Q: How does a small helical binder grip a largely greasy surface, interrupted by charged and polar groups, without burying polarity that has no partner? The target is the Actinomycetes HTH-type transcriptional regulator BetI.

Target sequence: MTDPAKRPLNHGDGKEALLAATVRVVATKGLRGMTFRAVADQAGVNNTLIAHHFGTRDKLLAAALEWSMERSIGLANLGEYAGDPESFRSALVENVLSEPALQVFQFEMVLESSRRPDLQPAVRTLYERYVQELAHGRSDLGLSSSAGFDRAMFAALDGLVLQYLGHAITAEQLSEAVQALGAVVAAGPRG

Starting 64-residue minibinder: SSSSSKFFIPRDFLYVLLILSALKAKSDKGNDKAKKIYKIGIEVLEDLSKDNPDIKEILDAFLK

Modelled complex:
């Protein structure tokens, strides 16, 4: 039985399918469940294409992490849309329902980067981009900002995501914490 | 293993809630631009929550 009808395996389409499949496999089966065969099965492509496109497992993981950042940084434009209500509405709709697998994958890669040097540049870029987008969105929305303050706020937000994903806090506890952070953000670095 | 609805809360959703919470504080102090942006954000999230139980649970708690 040949594979079901799939998009032509040109380098762009096939490569992106493999990156998306890598994220989903790691997010659902963990890094231990990530093999080139598992990724190929998830992507609906032949197993041999992965070595052609990426070479090694660690290079595939690094490429998937970079790809995931492009999907996760969609809210980077939120501040640019603040002066145009319809564009603001559209940006919220497009980005609030981002795939949960992206953030699970990103947390896995952050934890693995201490043992996987090929991941470290991409992990560093991930955090710098998120902190920069928080700073940009706050500035465009009239909320005060500083680099250290924005990094601390992102760290707190990221930690709340971890606690919720781990089932350590309730929706009410999460909401109370987010509101407390919002009050700090509204007051700014010097309150 | 991942049947829990709480597993699917995206970071971007919480970032939006954080920003809206900050804008609410500015709106309460008379900032008309913050008020308009907050209202649009809440309306969009309420609409999205109709089909997303995870969003609805957290949004309901956030609006209390």
């Amino acid at each position: 039985m040949t594979d079901p009808a799939k998009r032509p395996l040109n380098h762009g389409d096939g490569k992106e399918a493999l990156l998306a499949a890598t994220v989903r496999v790691v997010a659902t089966k963990g890094l231990r469940g990530m093999t080139f065969r598992a990724v190929a099965d998830q992507a609906g492509v032949n197993n041999t294409l992965i070595a052609h496109h990426f070479g090694t497992r660690d290079k595939l993981l690094a490429a998937a992490l970079e790809w995931s950042m492009e999907r996760s940084i969609g809210l980077a434009n939120l501040g640019e849309y603040a002066g145009d209500p319809e564009s603001f509405r559209s940006a919220l709709v497009e980005n609030v329902l981002s795939e949960p697998a992206l953030q699970v994958f990103q947390f896995e890669m952050v934890l693995e980067s201490s043992r996987r040097p090929d991941l470290q540049p991409a992990v560093r870029t991930l955090y710098e981009r998120y902190v920069q987008e928080l700073a940009h969105g706050r500035s465009d929305l009239g909320l005060s900002s500083s680099a250290g303050f924005d990094r601390a706020m992102f760290a707190a937000l990221d930690g709340l995501v971890l606690q919720y994903l781990g089932h350590a806090i309730t929706a009410e506890q999460l909401s109370e914490a987010v509101q407390a952070l919002g009050a700090v953000v509204a007051a700014g670095p010097r309150g | 293993s991942s049947s829990s609805s709480k597993f699917f809360i995206p970071r971007d959703f919480l970032y939006v809630l954080l920003i809206l919470s900050a804008l609410k504080a500015k709106s309460d102090k008379g900032n008309d631009k913050a008020k308009k942006i907050y209202k649009i954000g809440i309306e969009v999230l309420e609409d999205l929550s109709k089909d997303n139980p995870d969003i609805k649970e957290i949004l309901d708690a956030f609006l209390k």

A: Every structure and outcome here is computed, and none is measured. Each candidate carries mutations in the binder and is compared with the template, the best design so far.

Q: Binder Ser21, in helix 1, hydrogen-bonds to the backbone of target Gln179. What is the expected effect of S21N?

A: It is expected to diminish binding. Asn21 rests against target Gln179 and Gly182 without that bond, so its amide may lack a partner. The template stays.

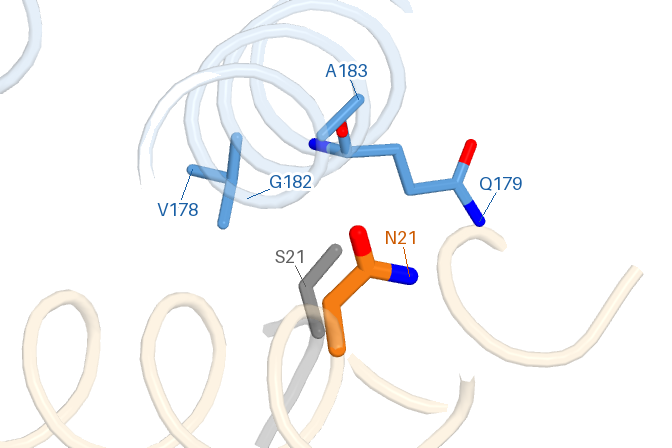
S21N near target Gln179 and Gly182, with the old side chain gray, the new one orange and target residues blue. Only one of the repeated predictions is pictured each time, with dashes for its possible hydrogen bonds; the description keeps to bonds found in a majority of the models.

Q: Binder loop residue Pro10 grazes target Val96, Ser98 and Gln103; in helix 1, Phe13 lies on Val96 and Leu17 brushes Val178. Which way does P10D+F13S+L17I move binding?

A: Sharply downward, by prediction. Asp10 hydrogen-bonds to target Ser98, Ser13 still meets Val96, and Ile17 contacts Val178. Losing proline's rigidity or the aromatic ring could be costly, but neither is isolated.

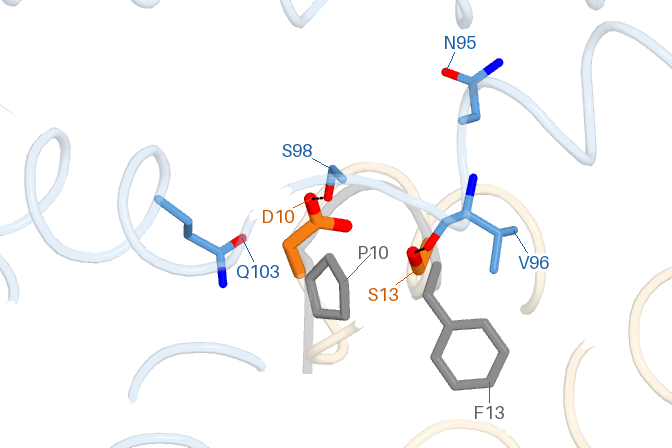
P10D and F13S beside target Val96, Ser98 and Gln103.

Q: Binder Leu18, in helix 1, touches target Leu157, Leu181 and Val185. Does L18I hold on as well?

A: Yes, and even better in the model. Ile18 trades target Val185 for Met153 and Val178, so its branching probably fits this nonpolar hollow more closely. L18I enters the template.

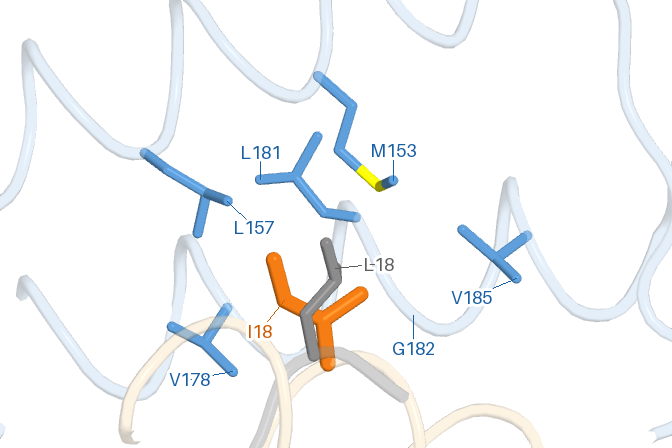
L18I among target Met153, Leu157, Val178 and Leu181.

Q: Binder loop residue Phe8 contacts target Pro100 and Gln103. In helix 1, Tyr15 bonds to the Leu134 backbone and touches Met153 and Leu157, while Val16 meets Leu92 and Val96. Weaker or stronger with F8S+Y15M+V16I?

A: Much weaker, as predicted. Ser8 makes only glancing contact, Met15 keeps nonpolar neighbors but loses the hydrogen bond, and Ile16 meets target Leu78 and Leu92. Removing two aromatic rings is a plausible cause.

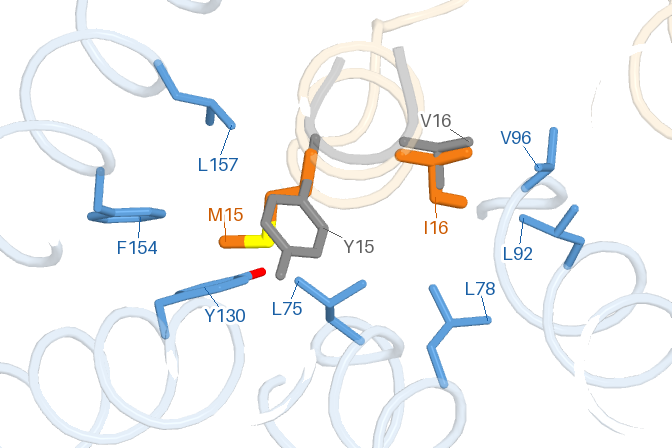
Y15M and V16I near target Leu78, Leu92, Tyr130 and Leu157.

Q: Binder Leu14, in helix 1, touches target Leu174, Leu17 skims Val178, and Leu48, in helix 2, meets Leu97. Is L14M+L17I+L48R less sticky?

A: Yes, far less in the prediction, although Met14 adds target Leu157 and Val161, Ile17 reaches Val178, and Arg48 bonds to the Val93 backbone. A charge among greasy residues may hurt, but the blame cannot be apportioned.

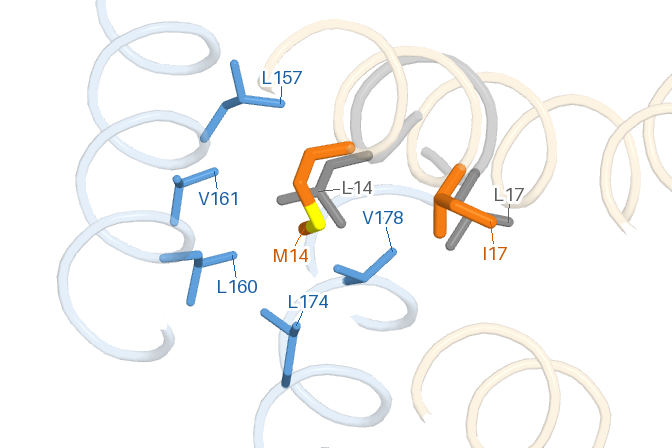
L14M and L17I beside target Leu157, Val161, Leu174 and Val178.

Q: Binder Tyr15 still has its bond to target Leu134 and its packing on Met153 and Leu157. Could Y15I alone weaken the interaction?

A: Yes, it is predicted to weaken it greatly. Ile15 touches target Tyr130 and Leu157 but loses Leu134 and Met153. Like methionine, it lacks the ring and hydroxyl that this position seems to need.

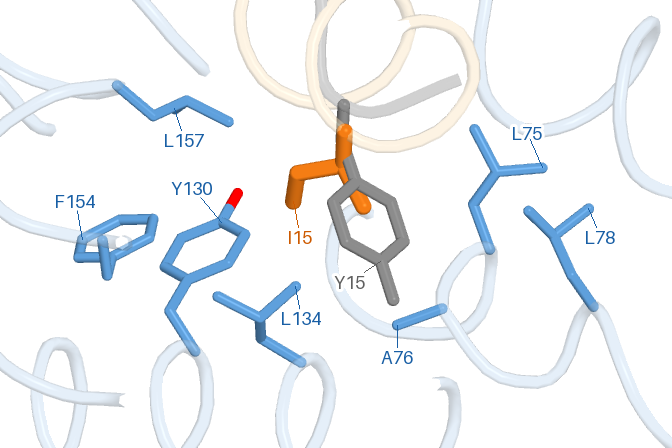
Y15I among target Tyr130, Leu134 and Leu157.

Q: Binder Ala22, in helix 1, nestles against target Leu143, Gly182, Val185 and Ala186. What should A22D do?

A: It is expected to diminish binding severely. Asp22 forms a salt bridge with target Arg138, which binder Ile19 stops touching. The bridge probably cannot repay the cost of pushing a carboxylate into a tight, nonpolar spot.

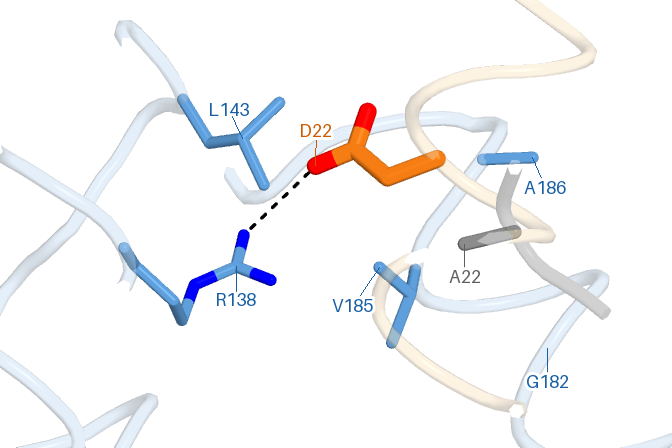
A22D with target Arg138, Leu143 and Val185.

Q: Binder Asp54, in helix 3, only grazes target Tyr164. In which direction does D54N shift binding?

A: No real shift is predicted. Asn54 has no lasting target contact, suggesting the charge matters little here. Aspartate stays.

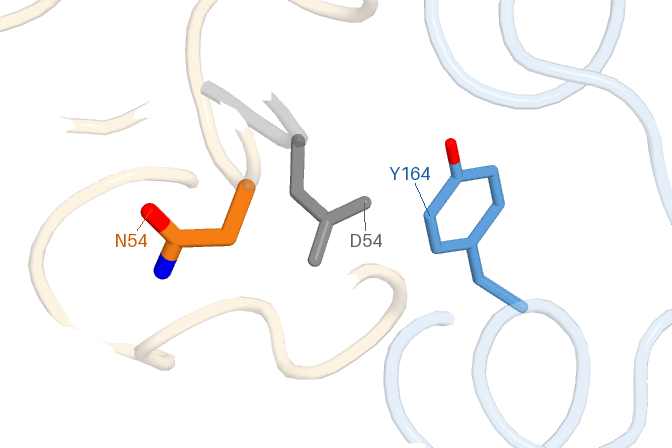
D54N near target Tyr164.

Q: In the binder's opening loop, Ser5 has no stable contact and Phe7 touches target Leu165; Ser21 now only brushes Gln179, Gly182 and Ala183. Does S5I+F7H+S21A keep its grip?

A: Yes, and the modelled grip improves. Ile5 reaches target Ala27, Pro100, Ala101 and Val104, His7 hydrogen-bonds to His167 and the Tyr164 backbone, and Ala21 rests on Gln179. Anchoring the loop may explain the gain, though no mutation can be credited alone. All three join the template.

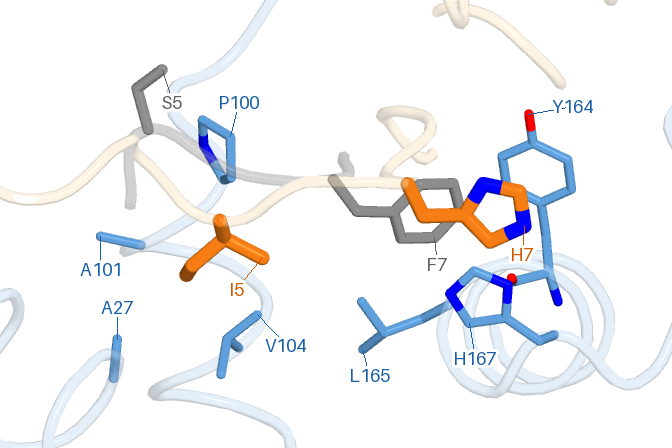
F7H and S5I with target Pro100, Val104, Tyr164 and His167.

Q: Binder loop residue Ile9 touches target Tyr164. In helix 1, Arg11 pairs with Asp158, bonds to Gln106 and lies against Phe154, while Ile19 meets Arg138 and Leu143. Stronger or weaker with I9F+R11K+I19A?

A: Far weaker, the model says. Phe9 keeps target Tyr164, Lys11 keeps the salt bridge but loses Gln106, and Ala19 loses both partners. The binder's loop also gives up some anchoring. These contacts single out no cause.

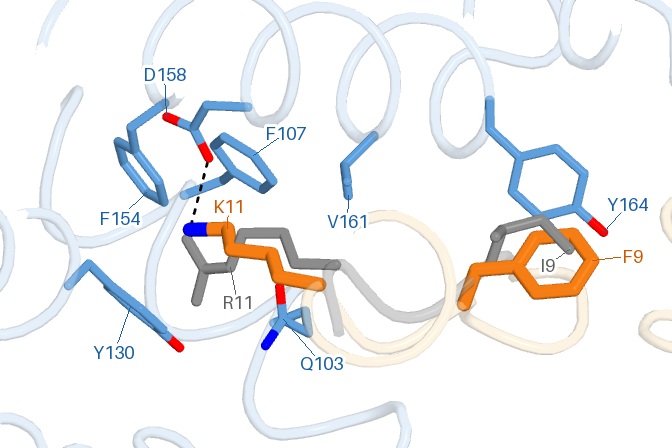
R11K and I9F near target Gln103, Asp158 and Tyr164.

Q: With binder Ile19 lying against target Arg138 and Leu143, does I19L make the design less sticky?

A: No, about equally sticky by prediction. Leu19 only skims those residues, so close packing here appears dispensable. Isoleucine remains.

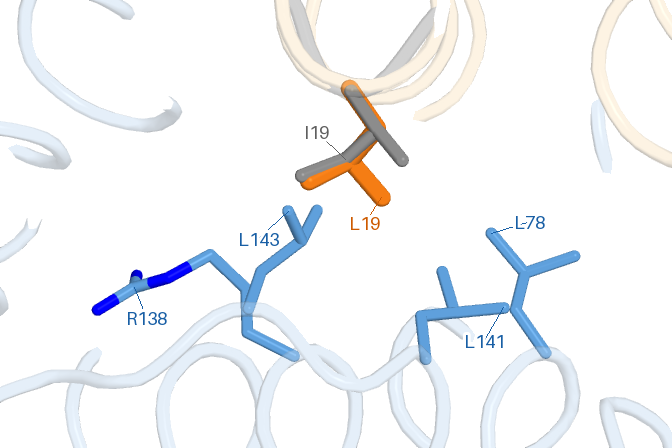
I19L beside target Arg138, Leu141 and Leu143.

Q: Binder Phe13 contacts target Val96, including a backbone hydrogen bond. In helix 2, Ile40 covers Pro85, Phe88 and Arg89, and Leu48 meets Val96 and Leu97. Could F13Y+I40L+L48A weaken binding?

A: Unlikely; predicted binding stays similar. Tyr13 shifts to target Leu97, Leu40 keeps only Pro85, and Ala48 makes little contact. A new salt bridge from binder Asp47 to target Arg89 may compensate. The template is unchanged.

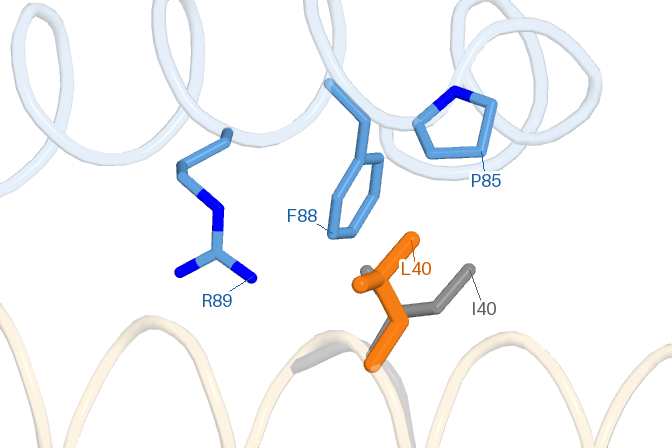
I40L near target Pro85, Phe88 and Arg89.

Q: Binder Leu23, in helix 1, touches target Leu143. In helix 3, Glu57 bonds to Tyr164 and touches Ala171, and Ile58 contacts both plus Leu174. What effect has L23A+E57L+I58V?

A: Essentially none is expected. Ala23 loses contact and Leu57 loses the bond, while Val58 keeps the same neighbors. The lost interactions are probably peripheral, and the mutations are not kept.

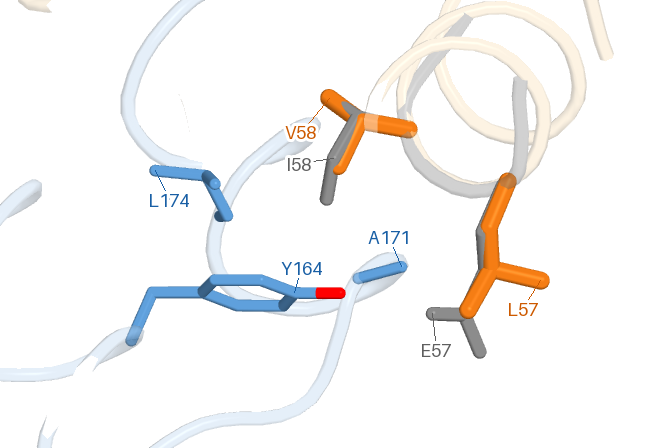
I58V and E57L with target Tyr164, Ala171 and Leu174.

Q: Binder loop residue Ser4 has no persistent target contact. Does S4A move binding up or down?

A: Neither, by prediction. Ala4 also stays clear of the target, which likely explains it. Serine is retained.

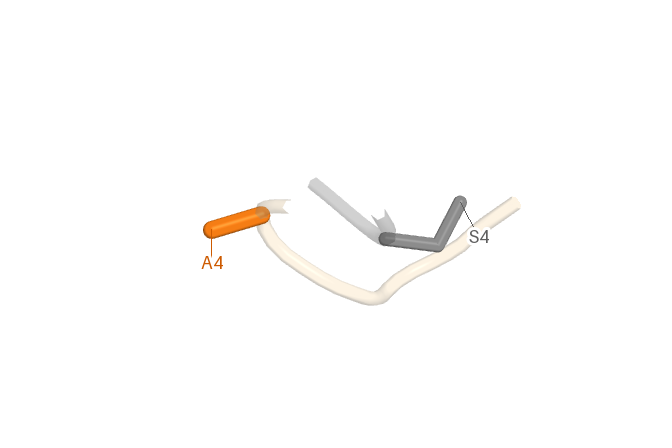
S4A, with no target residue close enough to draw.

Q: Binder Arg11 has its links to target Asp158 and Gln106, Ala21 touches Gln179, and Lys33, in helix 2, meets Ala82. Does R11L+A21L+K33F hold on as well?

A: Yes, about as well in the model. Leu11 loses both polar links but contacts target Phe154, Leu157 and Asp158; Leu21 adds Gly182, and Phe33 adds Gly83 and Pro85. Extra packing may offset the lost bridge. The template stands.

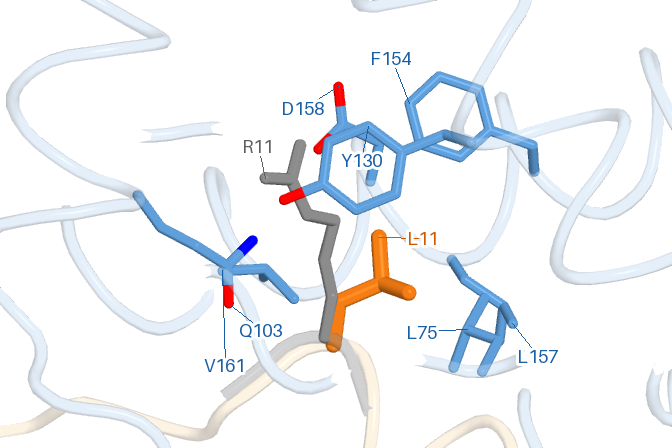
R11L among target Phe154, Leu157 and Asp158.

Q: Which design is best overall?

A: The one carrying S5I+F7H+L18I+S21A, predicted to bind far better than the start, with a confidently modelled interface.

Final sequence: SSSSIKHFIPRDFLYVLIILAALKAKSDKGNDKAKKIYKIGIEVLEDLSKDNPDIKEILDAFLK

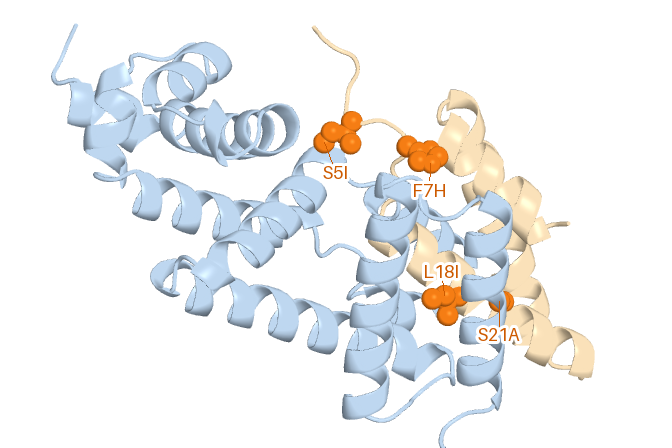
The final complex, target pale blue and binder pale orange, with side chains that differ from the start as orange spheres.

Q: What does this target want from a binder?

A: The predictions favor a core built on binder helix 1: tyrosine at 15 to pack and reach the target's Leu134 backbone, isoleucine at 18 in the nonpolar hollow, and a small, uncharged residue at 22. As a group, they also favor a hydrophobe at loop position 5, hydrogen-bonding histidine at 7 and alanine at 21. Helices 2 and 3 add mostly nonpolar packing and tolerate some variation, while Arg11's salt bridge is replaceable in at least one combination.

They disfavor aliphatic replacements for Tyr15, asparagine at 21 and aspartate at 22. Less certainly, they warn against serine at 8 or 13 and arginine at 48. A new polar bond does not reliably pay for placing a charge against this greasy surface.